Engineer: The target is a PilZ domain-containing protein from Planctomycetota, possibly just one domain of it.

Target sequence: MTTHDETVHGTGFISSTLSISGGSPLDGSATLFQLDGERFGEMHSLVELAISDQALEGRTAAPLSAGAAVSLGFEAPGTPARHGEVVKCDPCGEGWRIGIRLADAA

Starting minibinder: SRRLPPRALRRLLRRVARDPRSRRLARALVDYLRREGGISDRQIDRLYRSHIEAARETRLSPENLVDRTAQAFSYLARR

Predicted starting complex, target first:
């Protein structure tokens, strides 16, 4: 079932799930560094963050490629740096809603 | 066997972030990364520039900034 109504308003419902199930809003921004592919070395700021042990969602000005490996630093105190993989990149206003699967913290 | 974000790398990254105009520290970091190996000169240059840009343009804590860059190097060097 690879195609389902993904061109129909499904993106709207995905956007309405900004707060990740099991995730919490995180103050401040994240700085993302791409670790592989043709866009290696790009830096992106993510805002409007929601985080759990396994996932980060946020918004960027530029799109990211699904499958990209990334490293992340966070402004929020007590939030250690993480790395992960981009798994979702959907249009959101004038920017993009990014979902990232996080590698285990410890 | 040892993996590569030892204290020396983290200390260099911290010093470079605090004095981003120092050519001496920049050279020391680049030379360190070249000696460690595992990544190309292009990757070293980009990693260095990203670290400086993040240091100048973000509000990351020094610890977070250093950890982010060290993790990036370790990821790239593992091949």
């Amino acid at each position: 079932m690879t195609t389902h109504d993904e061109t129909v308003h499904g993106t709207g419902f995905i956007s309405s799930t900004l707060s990740i199930s099991g995730g919490s809003p995180l103050d401040g921004s994240a700085t993302l560094f791409q670790l592989d592919g043709e866009r290696f070395g790009e830096m992106h700021s993510l805002v409007e963050l929601a985080i759990s042990d396994q996932a980060l969602e946020g918004r960027t000005a530029a799109p990211l490629s699904a499958g990209a490996a990334v490293s992340l630093g966070f402004e929020a105190p007590g939030t250690p740096a993480r790395h992960g993989e981009v798994v979702k990149c959907d249009p959101c206003g004038e920017g993009w809603r990014i979902g990232i699967r996080l590698a285990d913290a410890a | 066997s040892r993996r590569l974000p030892p204290r020396a790398l983290r200390r260099l990254l911290r010093r470079v972030a605090r004095d981003p105009r120092s050519r001496r520290l920049a050279r020391a970091l680049v030379d360190y990364l070249r000696r460690e190996g595992g990544i190309s000169d292009r990757q070293i240059d980009r990693l260095y520039r990203s670290h400086i840009e993040a240091a100048r343009e973000t509000r990351l804590s020094p610890e977070n900034l250093v950890d982010r860059t060290a993790q990036a190097f370790s990821y790239l060097a593992r091949r």

Analyst: Every structure and binding effect here is a model's prediction, with no assay behind it.

Engineer: What does R46L+L60T do?

Analyst: It is predicted to bind far worse than the start. The binder's R46, in helix 3, lies against target F40 and G41 and hydrogen-bonds to the G41 backbone, which a leucine side chain cannot do. Its loop residue L60 covers target G73, F74 and E75. The mutant has no reliable placement, so its contacts are unknown.

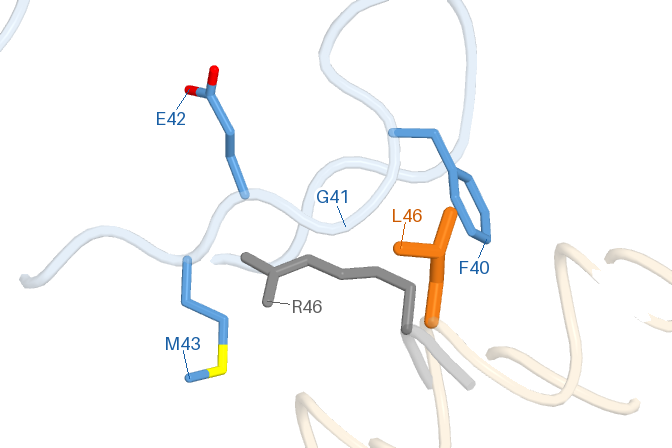
R46L near target F40 and G41, with the old side chain gray, the new one orange and target residues blue. Dashes in these pictures mark polar contacts in a single prediction; the text counts only contacts that most of the models share.

Engineer: And L47S+L60I?

Analyst: It scores below the start, again without a dependable pose. Serine may be too small and polar to replace the binder's L47, in helix 3, against target F33. Isoleucine keeps position 60 hydrophobic but changes its shape.

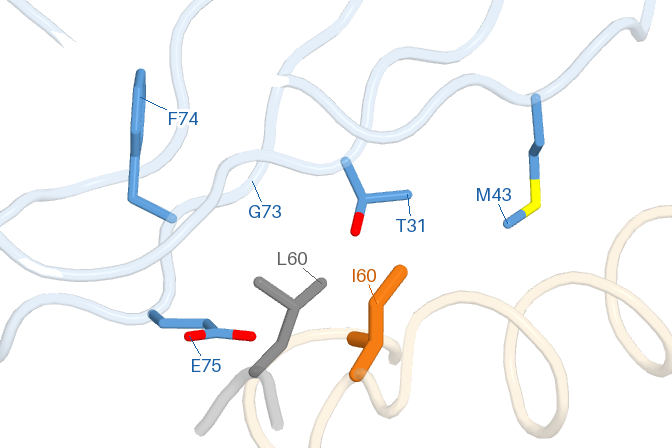
L60I laid onto the earlier design's pose, near target G73, F74 and E75.

Engineer: What about R46E+R59L?

Analyst: The predicted effect is strongly negative, and the docking is uncertain. Binder position 46 reverses charge near target F40, while loop position 59 loses an arginine that rests on target E75. Both edits remove positive charge facing an acidic target, a possible cause.

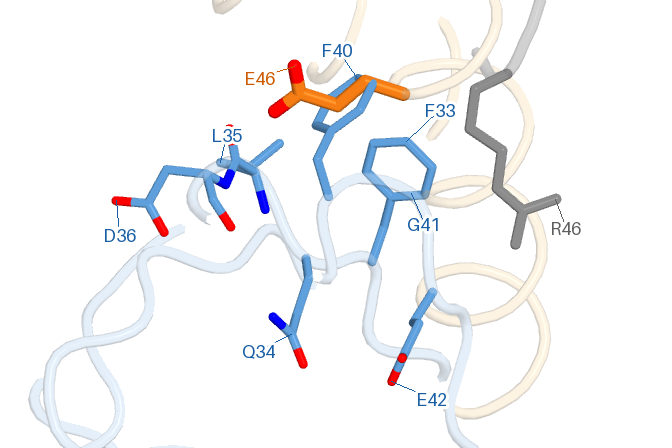
R46E laid onto the earlier design's pose, near target F40, G41 and E42.

Engineer: How does N64Q+Q71H fare, in helix 4?

Analyst: It is a much poorer predicted binder. The binder's N64 hydrogen-bonds to the backbone of target F74 and T79, and its Q71 to that of A81. Such bonds depend on reach and angle, but with no trustworthy pose, neither edit can be singled out.

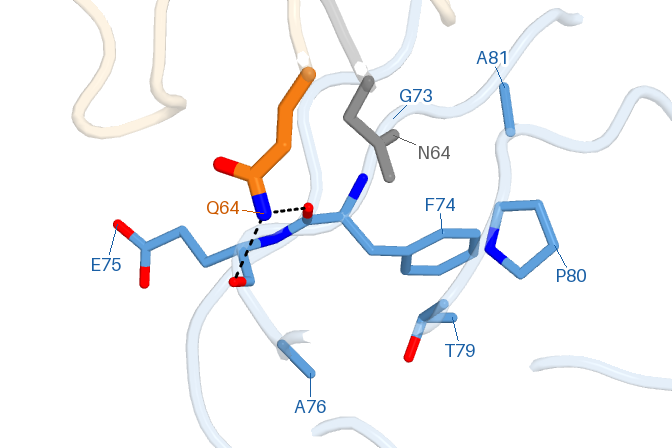
N64Q near target F74, T79 and A81.

Engineer: And L47Y+E53Q, in helix 3?

Analyst: It scores far below the start and finds no settled position. A tyrosine may crowd target F33 where the binder's leucine fits, and binder position 53, against target M43, loses its charge.

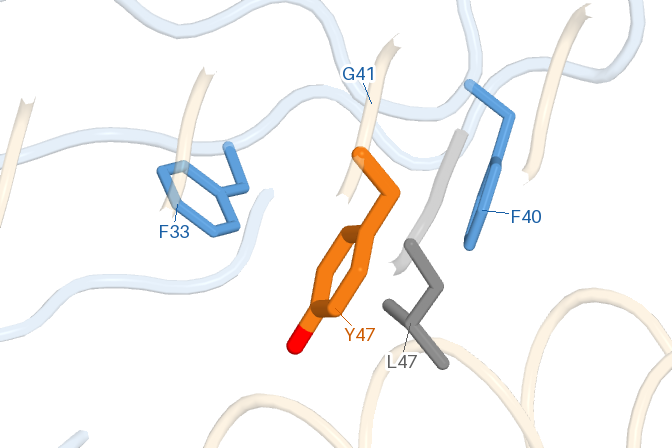
L47Y near target F33 and F40.

Engineer: What happens with E57T+R68Q?

Analyst: It is predicted to bind far better and becomes the current lead. The binder's R68, in helix 4, lies along target S71 to G73, bonding to S71 through its own backbone. Q68 hydrogen-bonds to the backbone of target T31, S71 and G73 and to the S71 side chain, and also contacts F33. An amide both donates and accepts hydrogen bonds, which plausibly suits these strands. Binder T57, in helix 3, only grazes target M43, where E57 has no steady contact, so Q68 looks the likelier contributor.

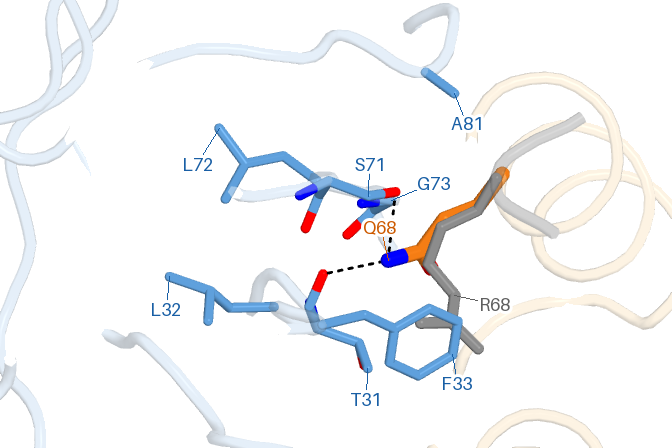
R68Q among target T31, F33, S71 and G73.

Engineer: From that lead, what does R46Y+L47M do?

Analyst: The predicted effect is negative. Binder Y46 still lies on target F40 but lacks the arginine's bond to its backbone. Binder M47 keeps target F33 and loses L35, as does binder A72, suggesting a looser hydrophobic patch.

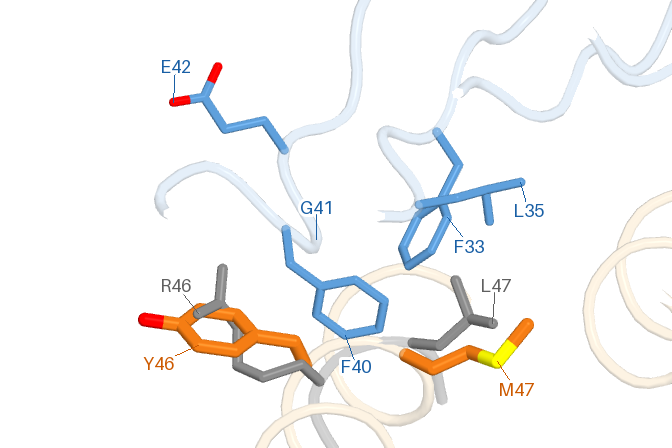
R46Y+L47M near target F33, L35 and F40.

Engineer: And A54F+L60M?

Analyst: It scores far below the current lead. The binder's small A54, in helix 3, sits on target F33, whereas phenylalanine meets T31 and M43 instead. Binder M60 keeps target G73 and F74 but loses T31 and E75. Binder S50 also leaves F33, so the bulky ring may be displacing the helix.

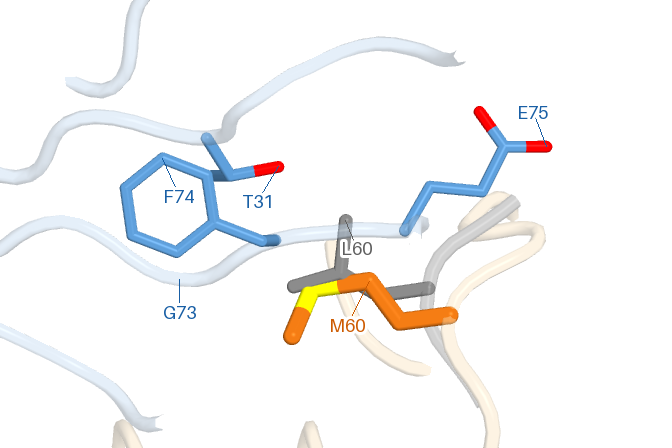
L60M near target T31, G73, F74 and E75.

Engineer: What about Q43L+Q68G?

Analyst: It is predicted to bind much worse, with no credible pose. Leucine replaces the binder's helix 3 glutamine against target F40. Glycine removes the side chain behind binder Q68's hydrogen bonds and tends to destabilize helices, making it the more obvious suspect.

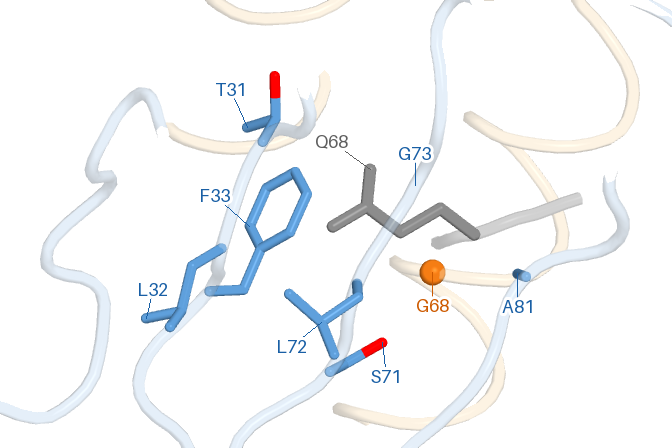
Q68G near target T31, S71 and G73.

Engineer: How about L60K+L76Y?

Analyst: The predicted effect is strongly negative. Binder K60 gains a hydrogen bond to target T31 but loses contact with E75, and Q68 loses its bond to the target's G73 backbone. Binder Y76, in helix 4, contacts target F40 just as leucine does. A charge may fit poorly at 60, though it is not isolated.

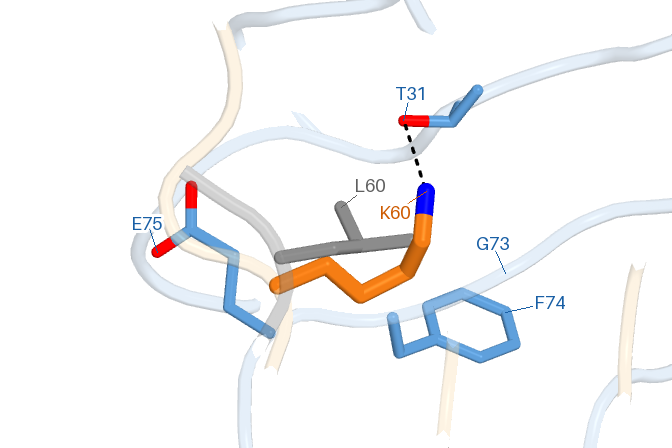
L60K near target T31, G73 and F74.

Engineer: And D67S+Q71D, in helix 4?

Analyst: It is a far poorer predicted binder. The binder's D67 bonds to the backbone of target A81, and its Q71 to that of A81 and R82. S67 only brushes A81, while D71 bonds to target H83 instead. Both shorter side chains may fail to reach that backbone.

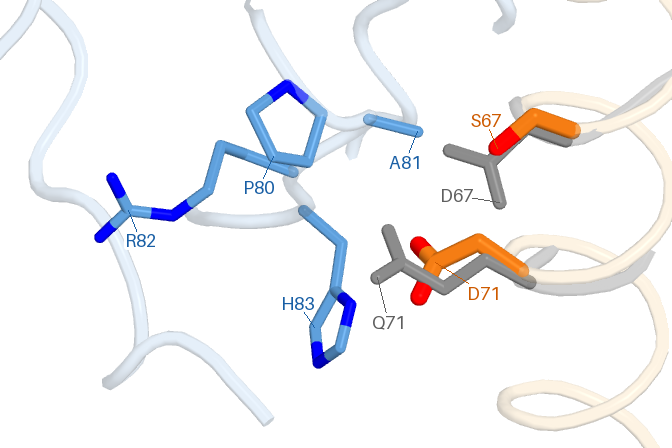
D67S+Q71D near target A81, R82 and H83.

Engineer: What does L25A+N64Q give?

Analyst: It scores above the current lead and replaces it. The longer binder Q64 keeps the bond to target F74's backbone and adds one to E75's, which may explain the gain, although binder R46 loses its bond to target F40. Binder position 25, in helix 2, has no steady target contact either way. N64Q's earlier poor showing may therefore reflect its partner Q71H or the different background.

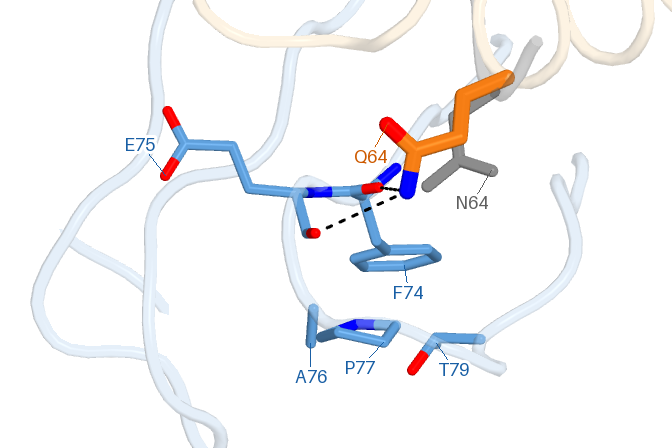
N64Q near target F74 and E75.

Engineer: On this lead, what about E53L+Q71V?

Analyst: Predicted binding is about unchanged, so the lead stays. Binder L53 contacts target M43 as glutamate does. Binder V71 gives up the bonds to the backbone of target A81 and R82 but nestles against A81 and H83, perhaps an even trade.

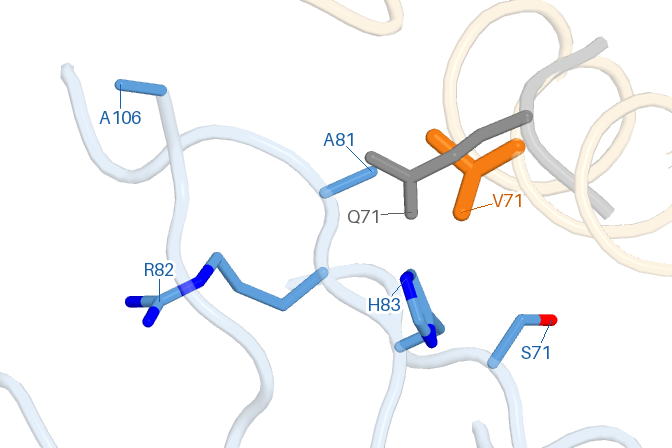
Q71V near target A81, R82 and H83.

Engineer: And R3S+Q68R?

Analyst: It is predicted to bind far worse. The binder's R3, in a loop, only skims target A106, and serine has no steady contact. Restoring arginine at binder position 68 removes the bonds to the backbone of target T31, S71 and G73, and binder L47 loses target L35 and F40. This supports Q68 as the main source of the earlier gain.

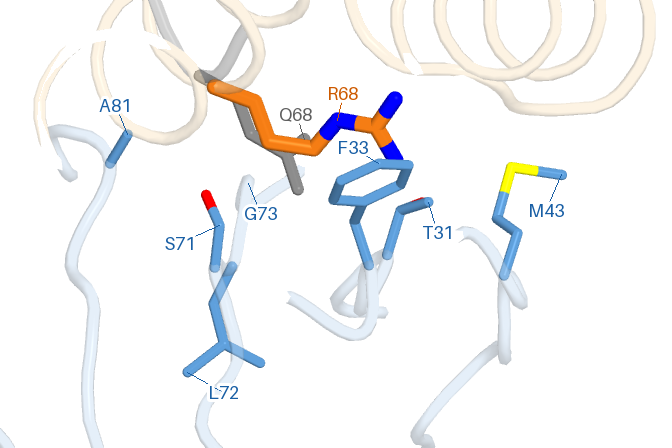
Q68R near target T31, S71 and G73.

Engineer: What about R42Y+Q71V?

Analyst: It scores about level with the current lead. Binder position 42, in helix 3, is peripheral: arginine grazes target G37 and E38, and tyrosine grazes F40. Binder V71 again swaps hydrogen bonds for packing, here on target A81, R82 and H83.

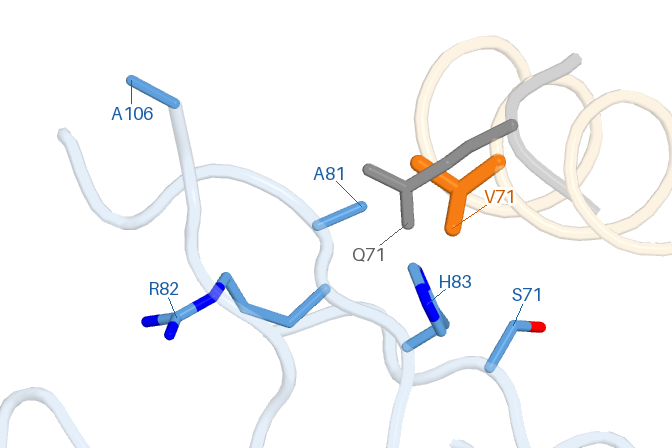
Q71V beside target A81, R82 and H83.

Engineer: And Q71V+R78E?

Analyst: The predicted effect is roughly neutral, and neither edit is kept. Binder position 78, in helix 4, makes no steady target contact with either charge. Binder V71 rests on target A81 and H83, and, as in the other valine mutants, Q68 loses its bond to the target's S71 side chain without evident cost.

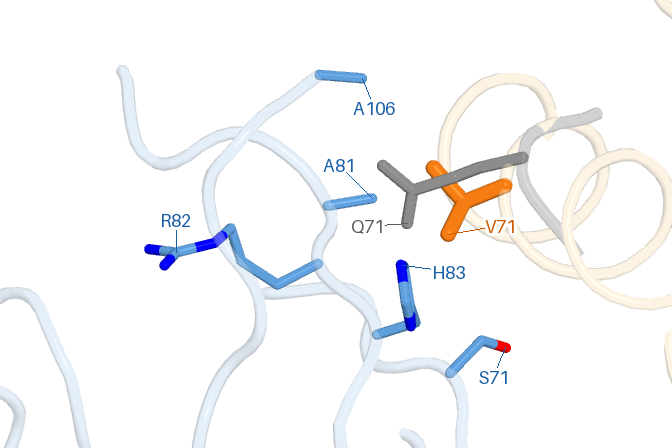
Q71V with target S71, A81 and H83.

Engineer: Which design is best overall?

Analyst: The one carrying L25A+E57T+N64Q+R68Q, which is predicted to bind far better than the start, with a confidently modelled interface.

Final sequence: SRRLPPRALRRLLRRVARDPRSRRAARALVDYLRREGGISDRQIDRLYRSHIEAARTTRLSPEQLVDQTAQAFSYLARR

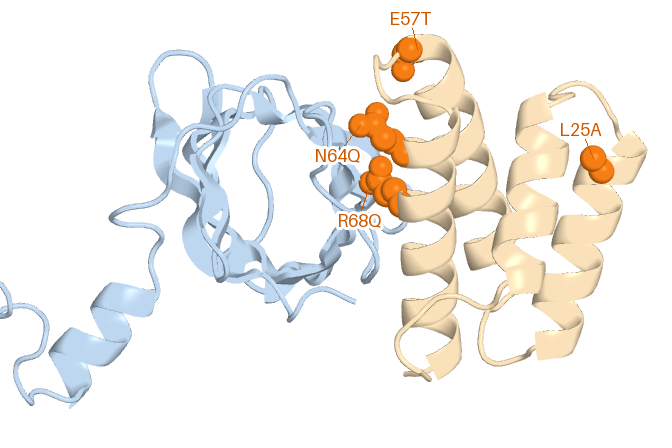
The final complex, with the target pale blue, the binder pale orange and side chains that differ from the start as orange spheres.

Engineer: What does this target want from a binder?

Analyst: The predictions favor amides that reach its backbone: above all binder Q68, bonding to target T31, S71 and G73, and probably Q64, bonding to F74 and E75. They also favor compact packing, with binder L47, A54 and L76 on the target's F33, L35 and F40 patch, and L60 over T31 and G73 to E75. Binder R46, against target F40, seems worth keeping. Position 71, facing target A81 to H83, accepts glutamine or valine, while 42, 53 and 78 appear tolerant.

The predictions disfavor arginine or glycine at 68, replacing either leucine at 47 or 60, a bulky ring at 54, and shortening 67 and 71 together. Every mutant pairs its edits, so these single-position preferences remain inferences.